User: The target is an M67 family peptidase from Nitrososphaerota, or possibly one domain of it: MSEITLLITENQIDTLIRSTKEDFPNESCSLLLGSIVDDEYHVKVLKKMENKAQSEYSFHMDSDELMKVYKWASDNGLDVVGVYHSHSEGSNPSDTDLTFMKINPVIWLIYDVSKSTYRAFLLVQDCLKEIKIKISKD

The starting design is an 82-residue minibinder: NKIEKEKEEIAEDVKENGKVGEINDMAYLIIAQVDRGNIKDPEVKKRAEELEETDDADEILEIFKKSDKLFELLKLYYEAFN

Modelled complex:
């Protein structure tokens, strides 16, 4: 049985959460770069993004910043495998998140600051699917 | 009709607000999704390549007129980034 899975290390998770704490109360965002092999999304590199909205409740990504990360990933033999961002409360995608998920159809890892929990999602044919997260020690 | 009016409206906004560079960026992202297999339409790729290469806001409208599929997809990107 093939189950779509995000593979990420404890150190990578800790880095993302640390960035979230540093940016708090503003939302934090990073691109997850790595490789996609069948249904496994392997995170290898984290690329922190600037939140143009500077908001506790929303994130807005600049088209040129996203394009540049896609170019950088391609130049380095990497895929864009996911997006990480934080919410002050709740781990479900917002309407704004869904708009970006439609044009950037990768795994979205969402951290809920209030509960210190995270969930992963993928938008498949306009249906939001929760994705299994596999955490390893390195 | 409605789609032709929308093409004109977006092209006019691009021209009035100097957004050709954003259209070029969006075109690059569309090509990336075609290359990844998320968009399976060679006409879309061809028109996106034209959008990526142009520096002329008037040409953008002409490219939109060549493909409704490319335009509807570009509109999603335009809405997400604007």

How does it sit on the target?

Reply: All structures and effects here come from computed predictions, not measurements. From the binder's second helix, Asp25, Tyr28, Leu29 and Ala32 lie along the target helix bearing Ser63, Asp64, Leu66, Met67, Tyr70 and Lys71. The binder's Gln33 hydrogen-bonds to the target's Tyr70, and its Arg36 to the backbone of the target's Val80.

From the binder's fifth helix, Tyr77, Ala80 and Phe81 meet a second target helix around Ile103. Phe81 also reaches the target's 60–62 loop, Ser63 and Leu66.

User: Where does Arg36Met/Phe81Ile stand relative to the starting design?

Reply: Far behind in predicted binding, with no reliable placement on the target. Methionine cannot replace Arg36's hydrogen bond, and isoleucine lacks the broad ring that Phe81 sets among the target's Met61, Leu66, Phe100 and Ile103. Either loss could be responsible.

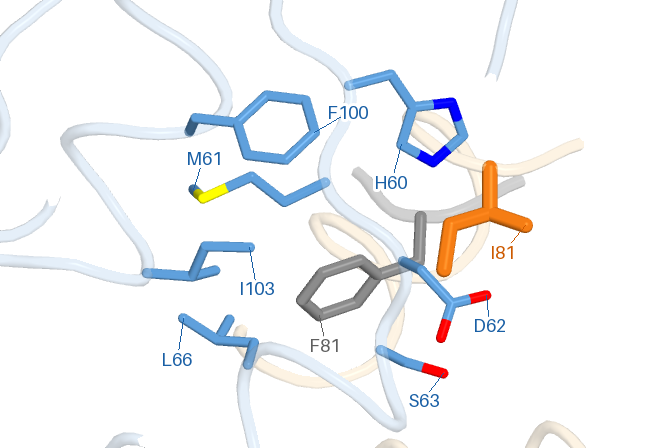
Phe81Ile beside target residues 60–63, Leu66, Phe100 and Ile103, with the old side chain gray, the new one orange and the target's residues blue. The close-ups each come from a single predicted structure, whose polar contacts are dashed; the discussion ignores those that don't recur across predictions.

User: What happens to binding with Tyr28Phe?

Reply: It likely stays put. Phenylalanine rests on the target's Met67 and Lys71 just as tyrosine does, which suggests the hydroxyl adds little. With no clear gain, the binder keeps Tyr28.

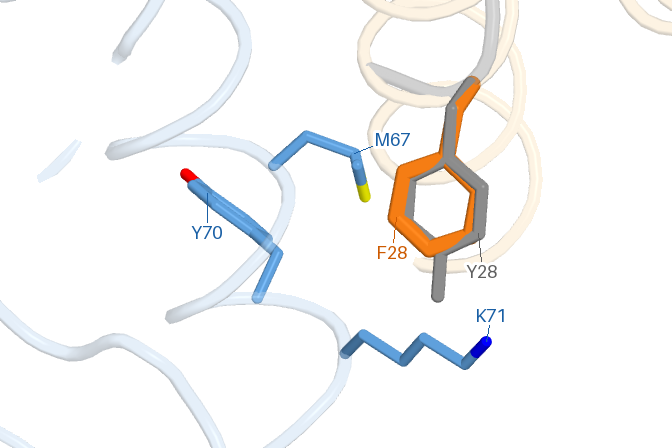
Tyr28Phe beside the target's Met67, Tyr70 and Lys71.

User: Does Ala80Gly undermine what the best design so far does well?

Reply: Yes, predicted binding falls sharply, and no dependable pose emerges. The binder's Ala80 nestles against the target's Thr99, Phe100 and Ile103. Glycine removes that methyl group and may also loosen the helix carrying Phe81.

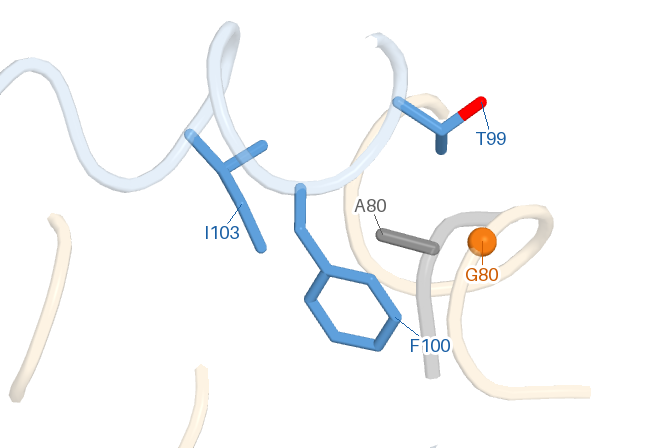
Ala80Gly, overlaid on the earlier pose, beside the target's Thr99, Phe100 and Ile103.

User: How does Arg36His/Asn38Asp bind compared with the best design so far?

Reply: More weakly, the model predicts. The shorter histidine gives up the hydrogen bond to the target's Val80 and only grazes the target's Ile36. Binder loop position 38 brushes the target's Pro105 before and after. The binder also loses Asp25's hydrogen bond to Ser63 and the packing of Ala32 on Tyr70 and Gln33 on Pro105, so the helix may shift.

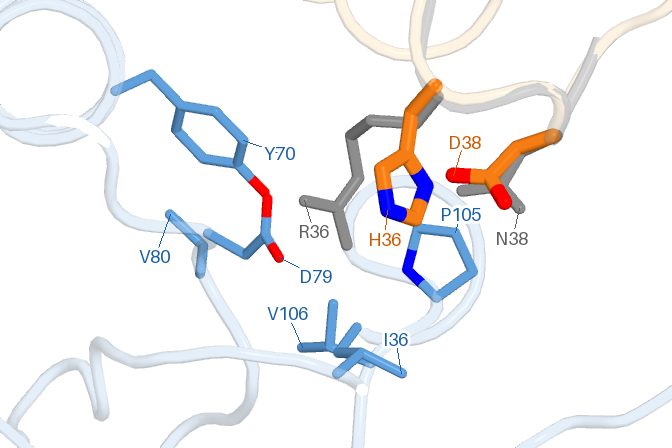
Arg36His/Asn38Asp beside the target's Ile36, Tyr70, Val80 and Pro105.

User: Where does Leu76Val stand?

Reply: Far behind in the predictions, with its placement uncertain. The binder's Leu76 only skims the target's Ile103, so contacts don't explain this. Valine, shorter and less suited to helices, may unsettle the fifth helix.

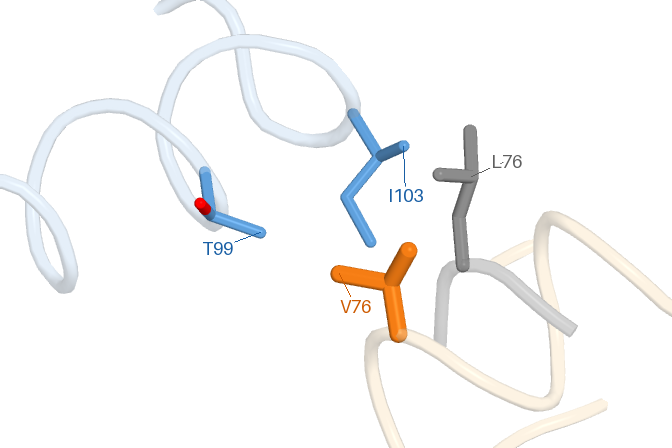
Leu76Val beside the target's Thr99 and Ile103.

User: What happens to binding with Glu22Ala/Tyr28Trp?

Reply: It likely goes down a long way, and no convincing complex forms. The binder's Glu22 has only a glancing contact with the target's Ser63. Tryptophan may be too bulky for Tyr28's place on the target's Met67 and Lys71, though the two effects can't be separated.

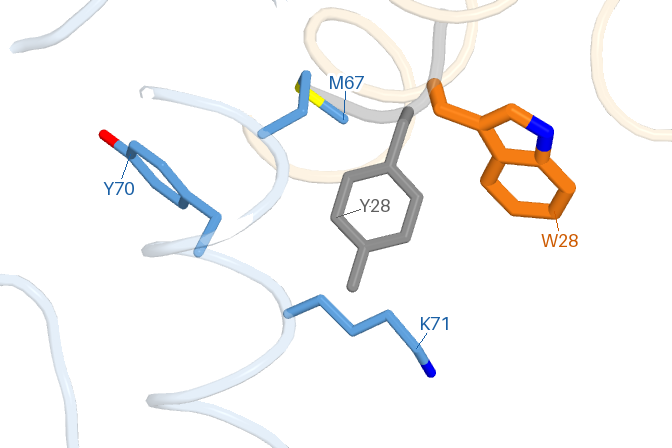
Tyr28Trp beside the target's Met67, Tyr70 and Lys71.

User: Does Leu29Val undermine the interface?

Reply: Yes, severely, according to the model, which finds no firm pose. The binder's Leu29 fits among the target's Leu66, Met67 and Tyr70. Valine is also hydrophobic, but is probably too short to fill that space.

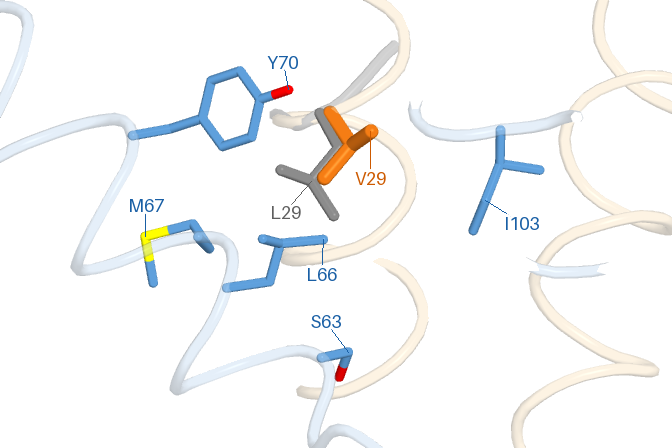
Leu29Val, overlaid on the earlier pose, beside the target's Leu66, Met67 and Tyr70.

User: Describe how Ala32Leu/Glu79Asn binds compared with the best design so far.

Reply: It is expected to bind much more weakly, without a settled position. The binder's Ala32 lies against the target's Tyr70, where leucine may be crowded. The binder's Glu79 has no lasting target contact, but its replacement could still contribute.

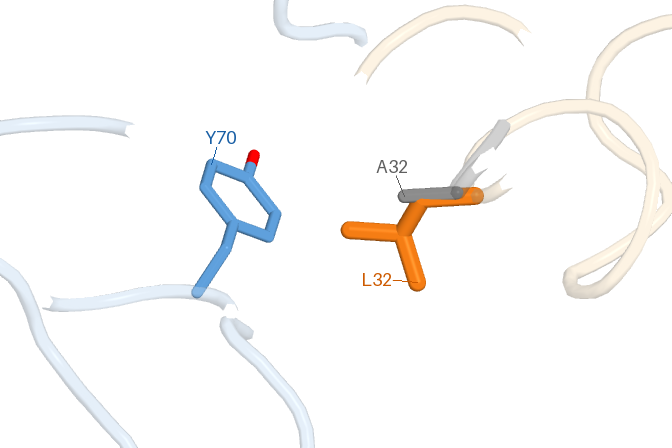
Ala32Leu beside the target's Tyr70.

User: Where does Asp25Leu/Phe81Ser stand?

Reply: Far behind in modelled binding, with no trustworthy pose. Leucine cannot make Asp25's hydrogen bonds to the target's Ser63 and the backbone of Asp64. Small, polar serine also replaces Phe81's hydrophobic ring, and either change might suffice.

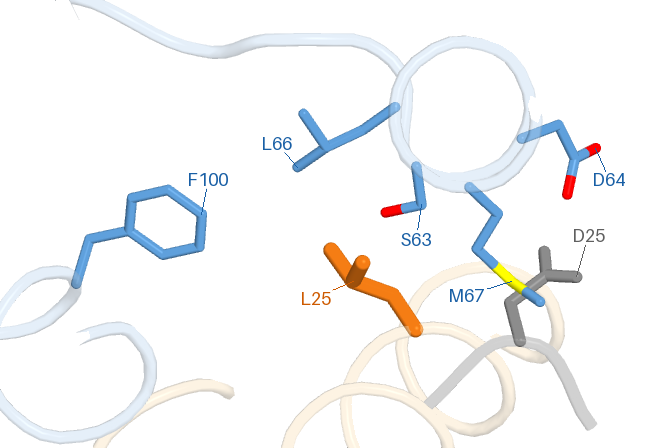
Asp25Leu beside the target's Ser63, Asp64 and Met67.

User: What happens to binding with Arg36Trp/Phe81Tyr?

Reply: It likely drops steeply, and the model cannot place the binder with confidence. Tryptophan lacks the flexible reach that takes Arg36 to the target's backbone. Tyrosine keeps the ring at binder position 81 but adds a hydroxyl in largely hydrophobic surroundings. Neither is tested alone.

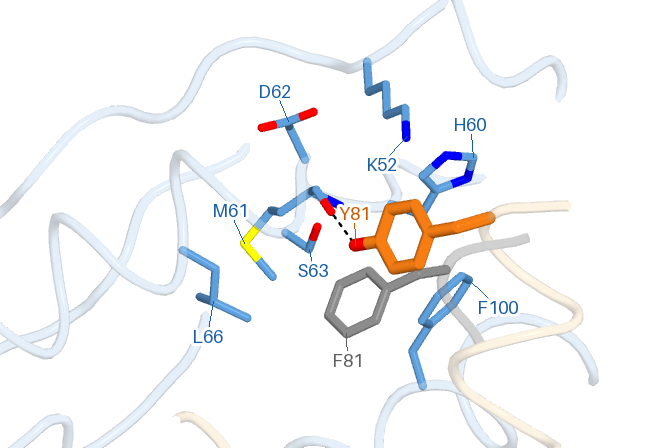
Phe81Tyr beside target residues 60–63, Leu66 and Phe100.

User: Does Gln33Val/Phe81His undermine the best design so far?

Reply: Yes, the predicted loss is large, and the pose is unresolved. Valine cannot form Gln33's hydrogen bond to the target's Tyr70 and may fall short of Pro105. Histidine is smaller and more polar than Phe81, plausibly a poor match for the target's Leu66 and Phe100.

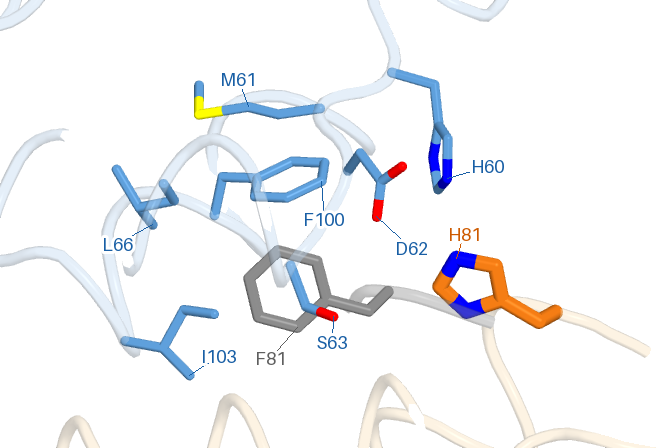
Phe81His, overlaid on the earlier pose, beside the target's Met61, Leu66, Phe100 and Ile103.

User: How does Tyr77His/Asn82Gln bind by comparison?

Reply: Much more weakly in the prediction, with no clear docking position. The binder's Tyr77 packs against the target's Ile103 and hydrogen-bonds to its backbone, and histidine may be too short to do both. The binder's terminal Asn82 only brushes the target's His60, making it the less obvious suspect.

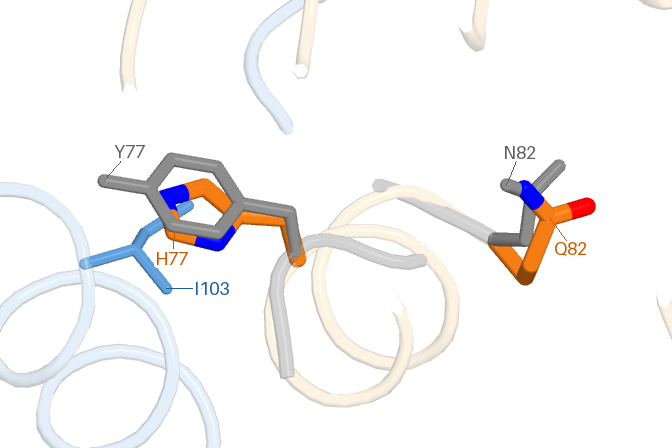
Tyr77His/Asn82Gln, overlaid on the earlier pose, beside the target's Ile103.

User: Where does Phe81Leu/Asn82Gln stand?

Reply: Far behind in computed binding, again without a reliable pose. Leucine preserves Phe81's hydrophobic character but not its flat ring, so it may fit less fully between the target's Met61 and Phe100. Asn82Gln is shared with the previous design and can't be excused.

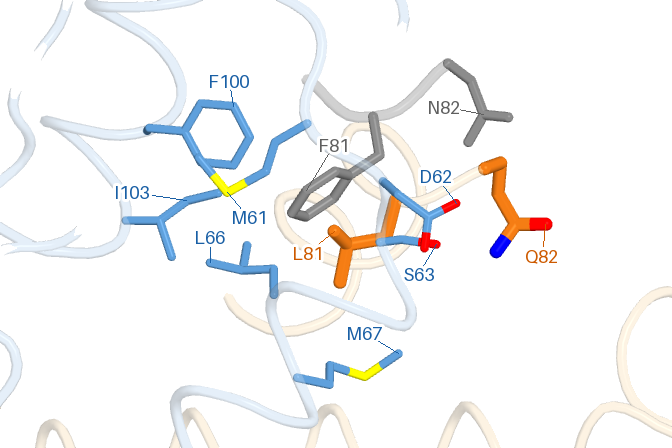
Phe81Leu/Asn82Gln beside the target's Met61, Leu66, Phe100 and Ile103.

User: What happens to binding with Tyr28Lys/Glu79Arg?

Reply: It likely goes down greatly, leaving the placement in doubt. Lysine removes the ring covering the target's Met67 and could bring a positive charge near the target's Lys71. The charge reversal at binder position 79, outside the steady contacts, may also matter.

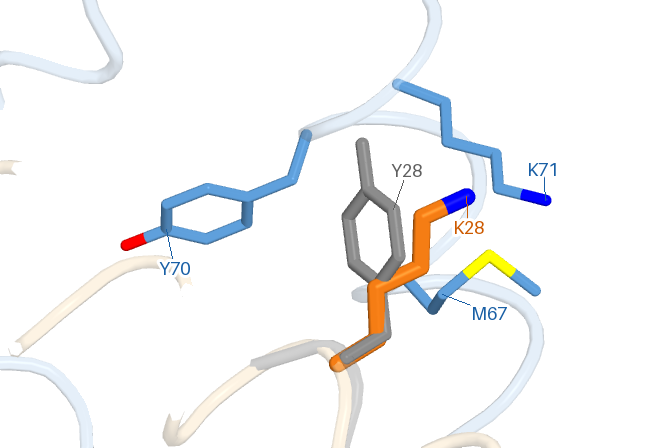
Tyr28Lys, overlaid on the earlier pose, beside the target's Met67, Tyr70 and Lys71.

User: Does Ala32Val/Glu52Leu undermine the best design so far?

Reply: No, it is predicted to build on it. Valine, like alanine, packs against the target's Tyr70, and its extra methyl groups may cover the ring better. Binder position 52, in the third helix, stays clear of the target, though an indirect benefit is possible. Both mutations carry forward in the best design so far.

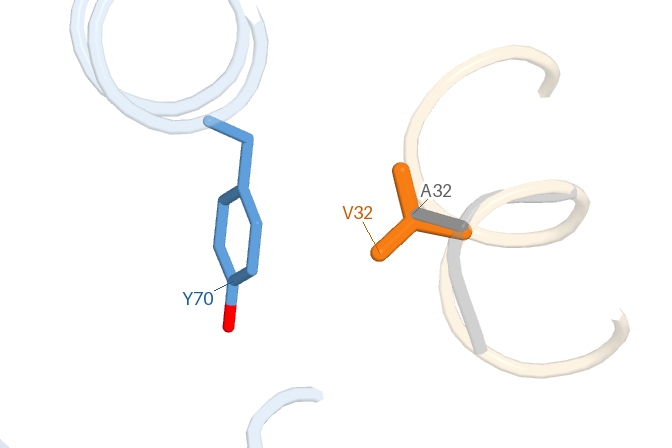
Ala32Val beside the target's Tyr70.

User: Describe how Lys7Met/Glu79Asp binds compared with that design.

Reply: More weakly, in the model. Neither binder position holds a steady target contact before or after, so contacts offer no explanation. Aspartate favors helices less than glutamate and might weaken the fifth helix. Neither mutation is kept.

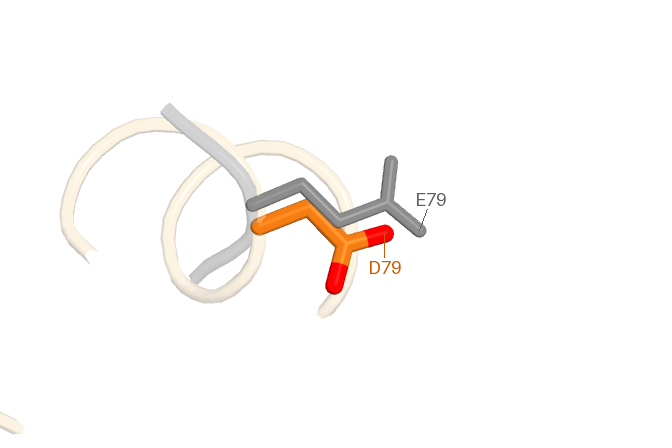
Glu79Asp, with no target residue close enough to be drawn.

User: Where does Asp25Ser stand?

Reply: Ahead in predicted binding. The binder's Asp25 makes hydrogen bonds, but holds its negative charge close to the target's Asp64. Neutral serine probably relieves that repulsion. It gives up the hydrogen bond to Ser63 but bonds to Asp64 and still packs against Ser63 and Met67. The binder's Met26 gains contact with Ser63 too. Ser25 joins the best design so far.

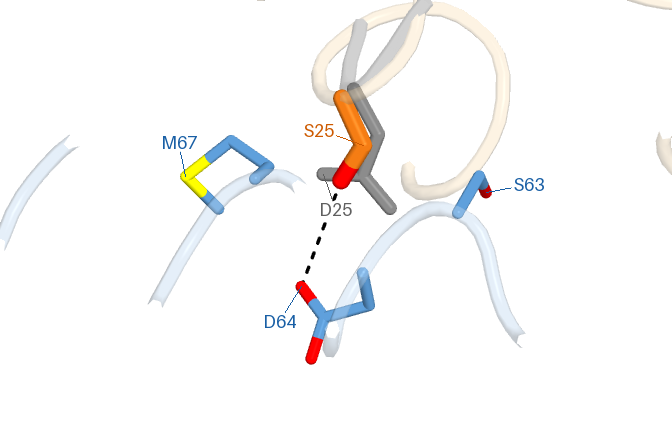
Asp25Ser beside the target's Ser63, Asp64 and Met67.

User: What happens to binding with Val32Leu?

Reply: It likely goes down. Leucine still meets the target's Tyr70, so the difference is presumably one of fit, with compact valine suiting the space better. That agrees with Ala32Leu/Glu79Asn, and Val32 stays.

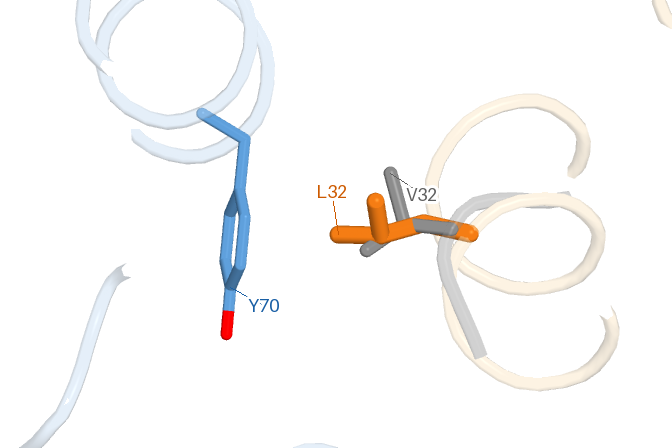
Val32Leu beside the target's Tyr70.

User: Which design is best overall?

Reply: Asp25Ser/Ala32Val/Glu52Leu, which is predicted to bind far better than the start, with a confidently modelled interface: NKIEKEKEEIAEDVKENGKVGEINSMAYLIIVQVDRGNIKDPEVKKRAEELLETDDADEILEIFKKSDKLFELLKLYYEAFN

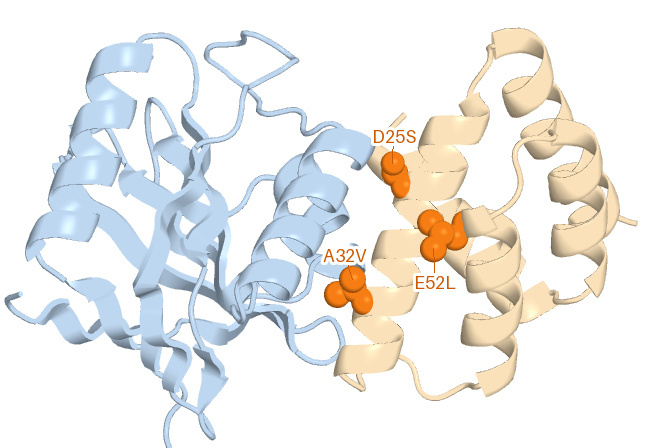
The whole final complex, with the target pale blue, the binder pale orange and the side chains that differ from the start as orange spheres.

User: What does this target want from a binder?

Reply: The predictions favor closely fitted hydrophobic side chains along the target's Leu66, Met67 and Tyr70: tyrosine or phenylalanine at binder position 28, leucine at 29 and valine at 32. Position 25 does best with a small, neutral hydrogen-bonding residue facing the target's Asp64.

Around the target's Ile103, they favor the binder's Tyr77, Ala80 and Phe81, with Leu76 retained alongside. Phe81 has the broadest contacts, and every design replacing it fares far worse, though always with a second mutation. The binder's Gln33 and Arg36 also appear worth keeping, for packing on the target's Pro105 and bonding to its Val80 backbone.

They argue against a negative charge at binder position 25, leucine at 32, valine at 29 or 76 and glycine at 80. Paired mutations suggest, less firmly, avoiding tryptophan or lysine at 28 and histidine at 36 or 77.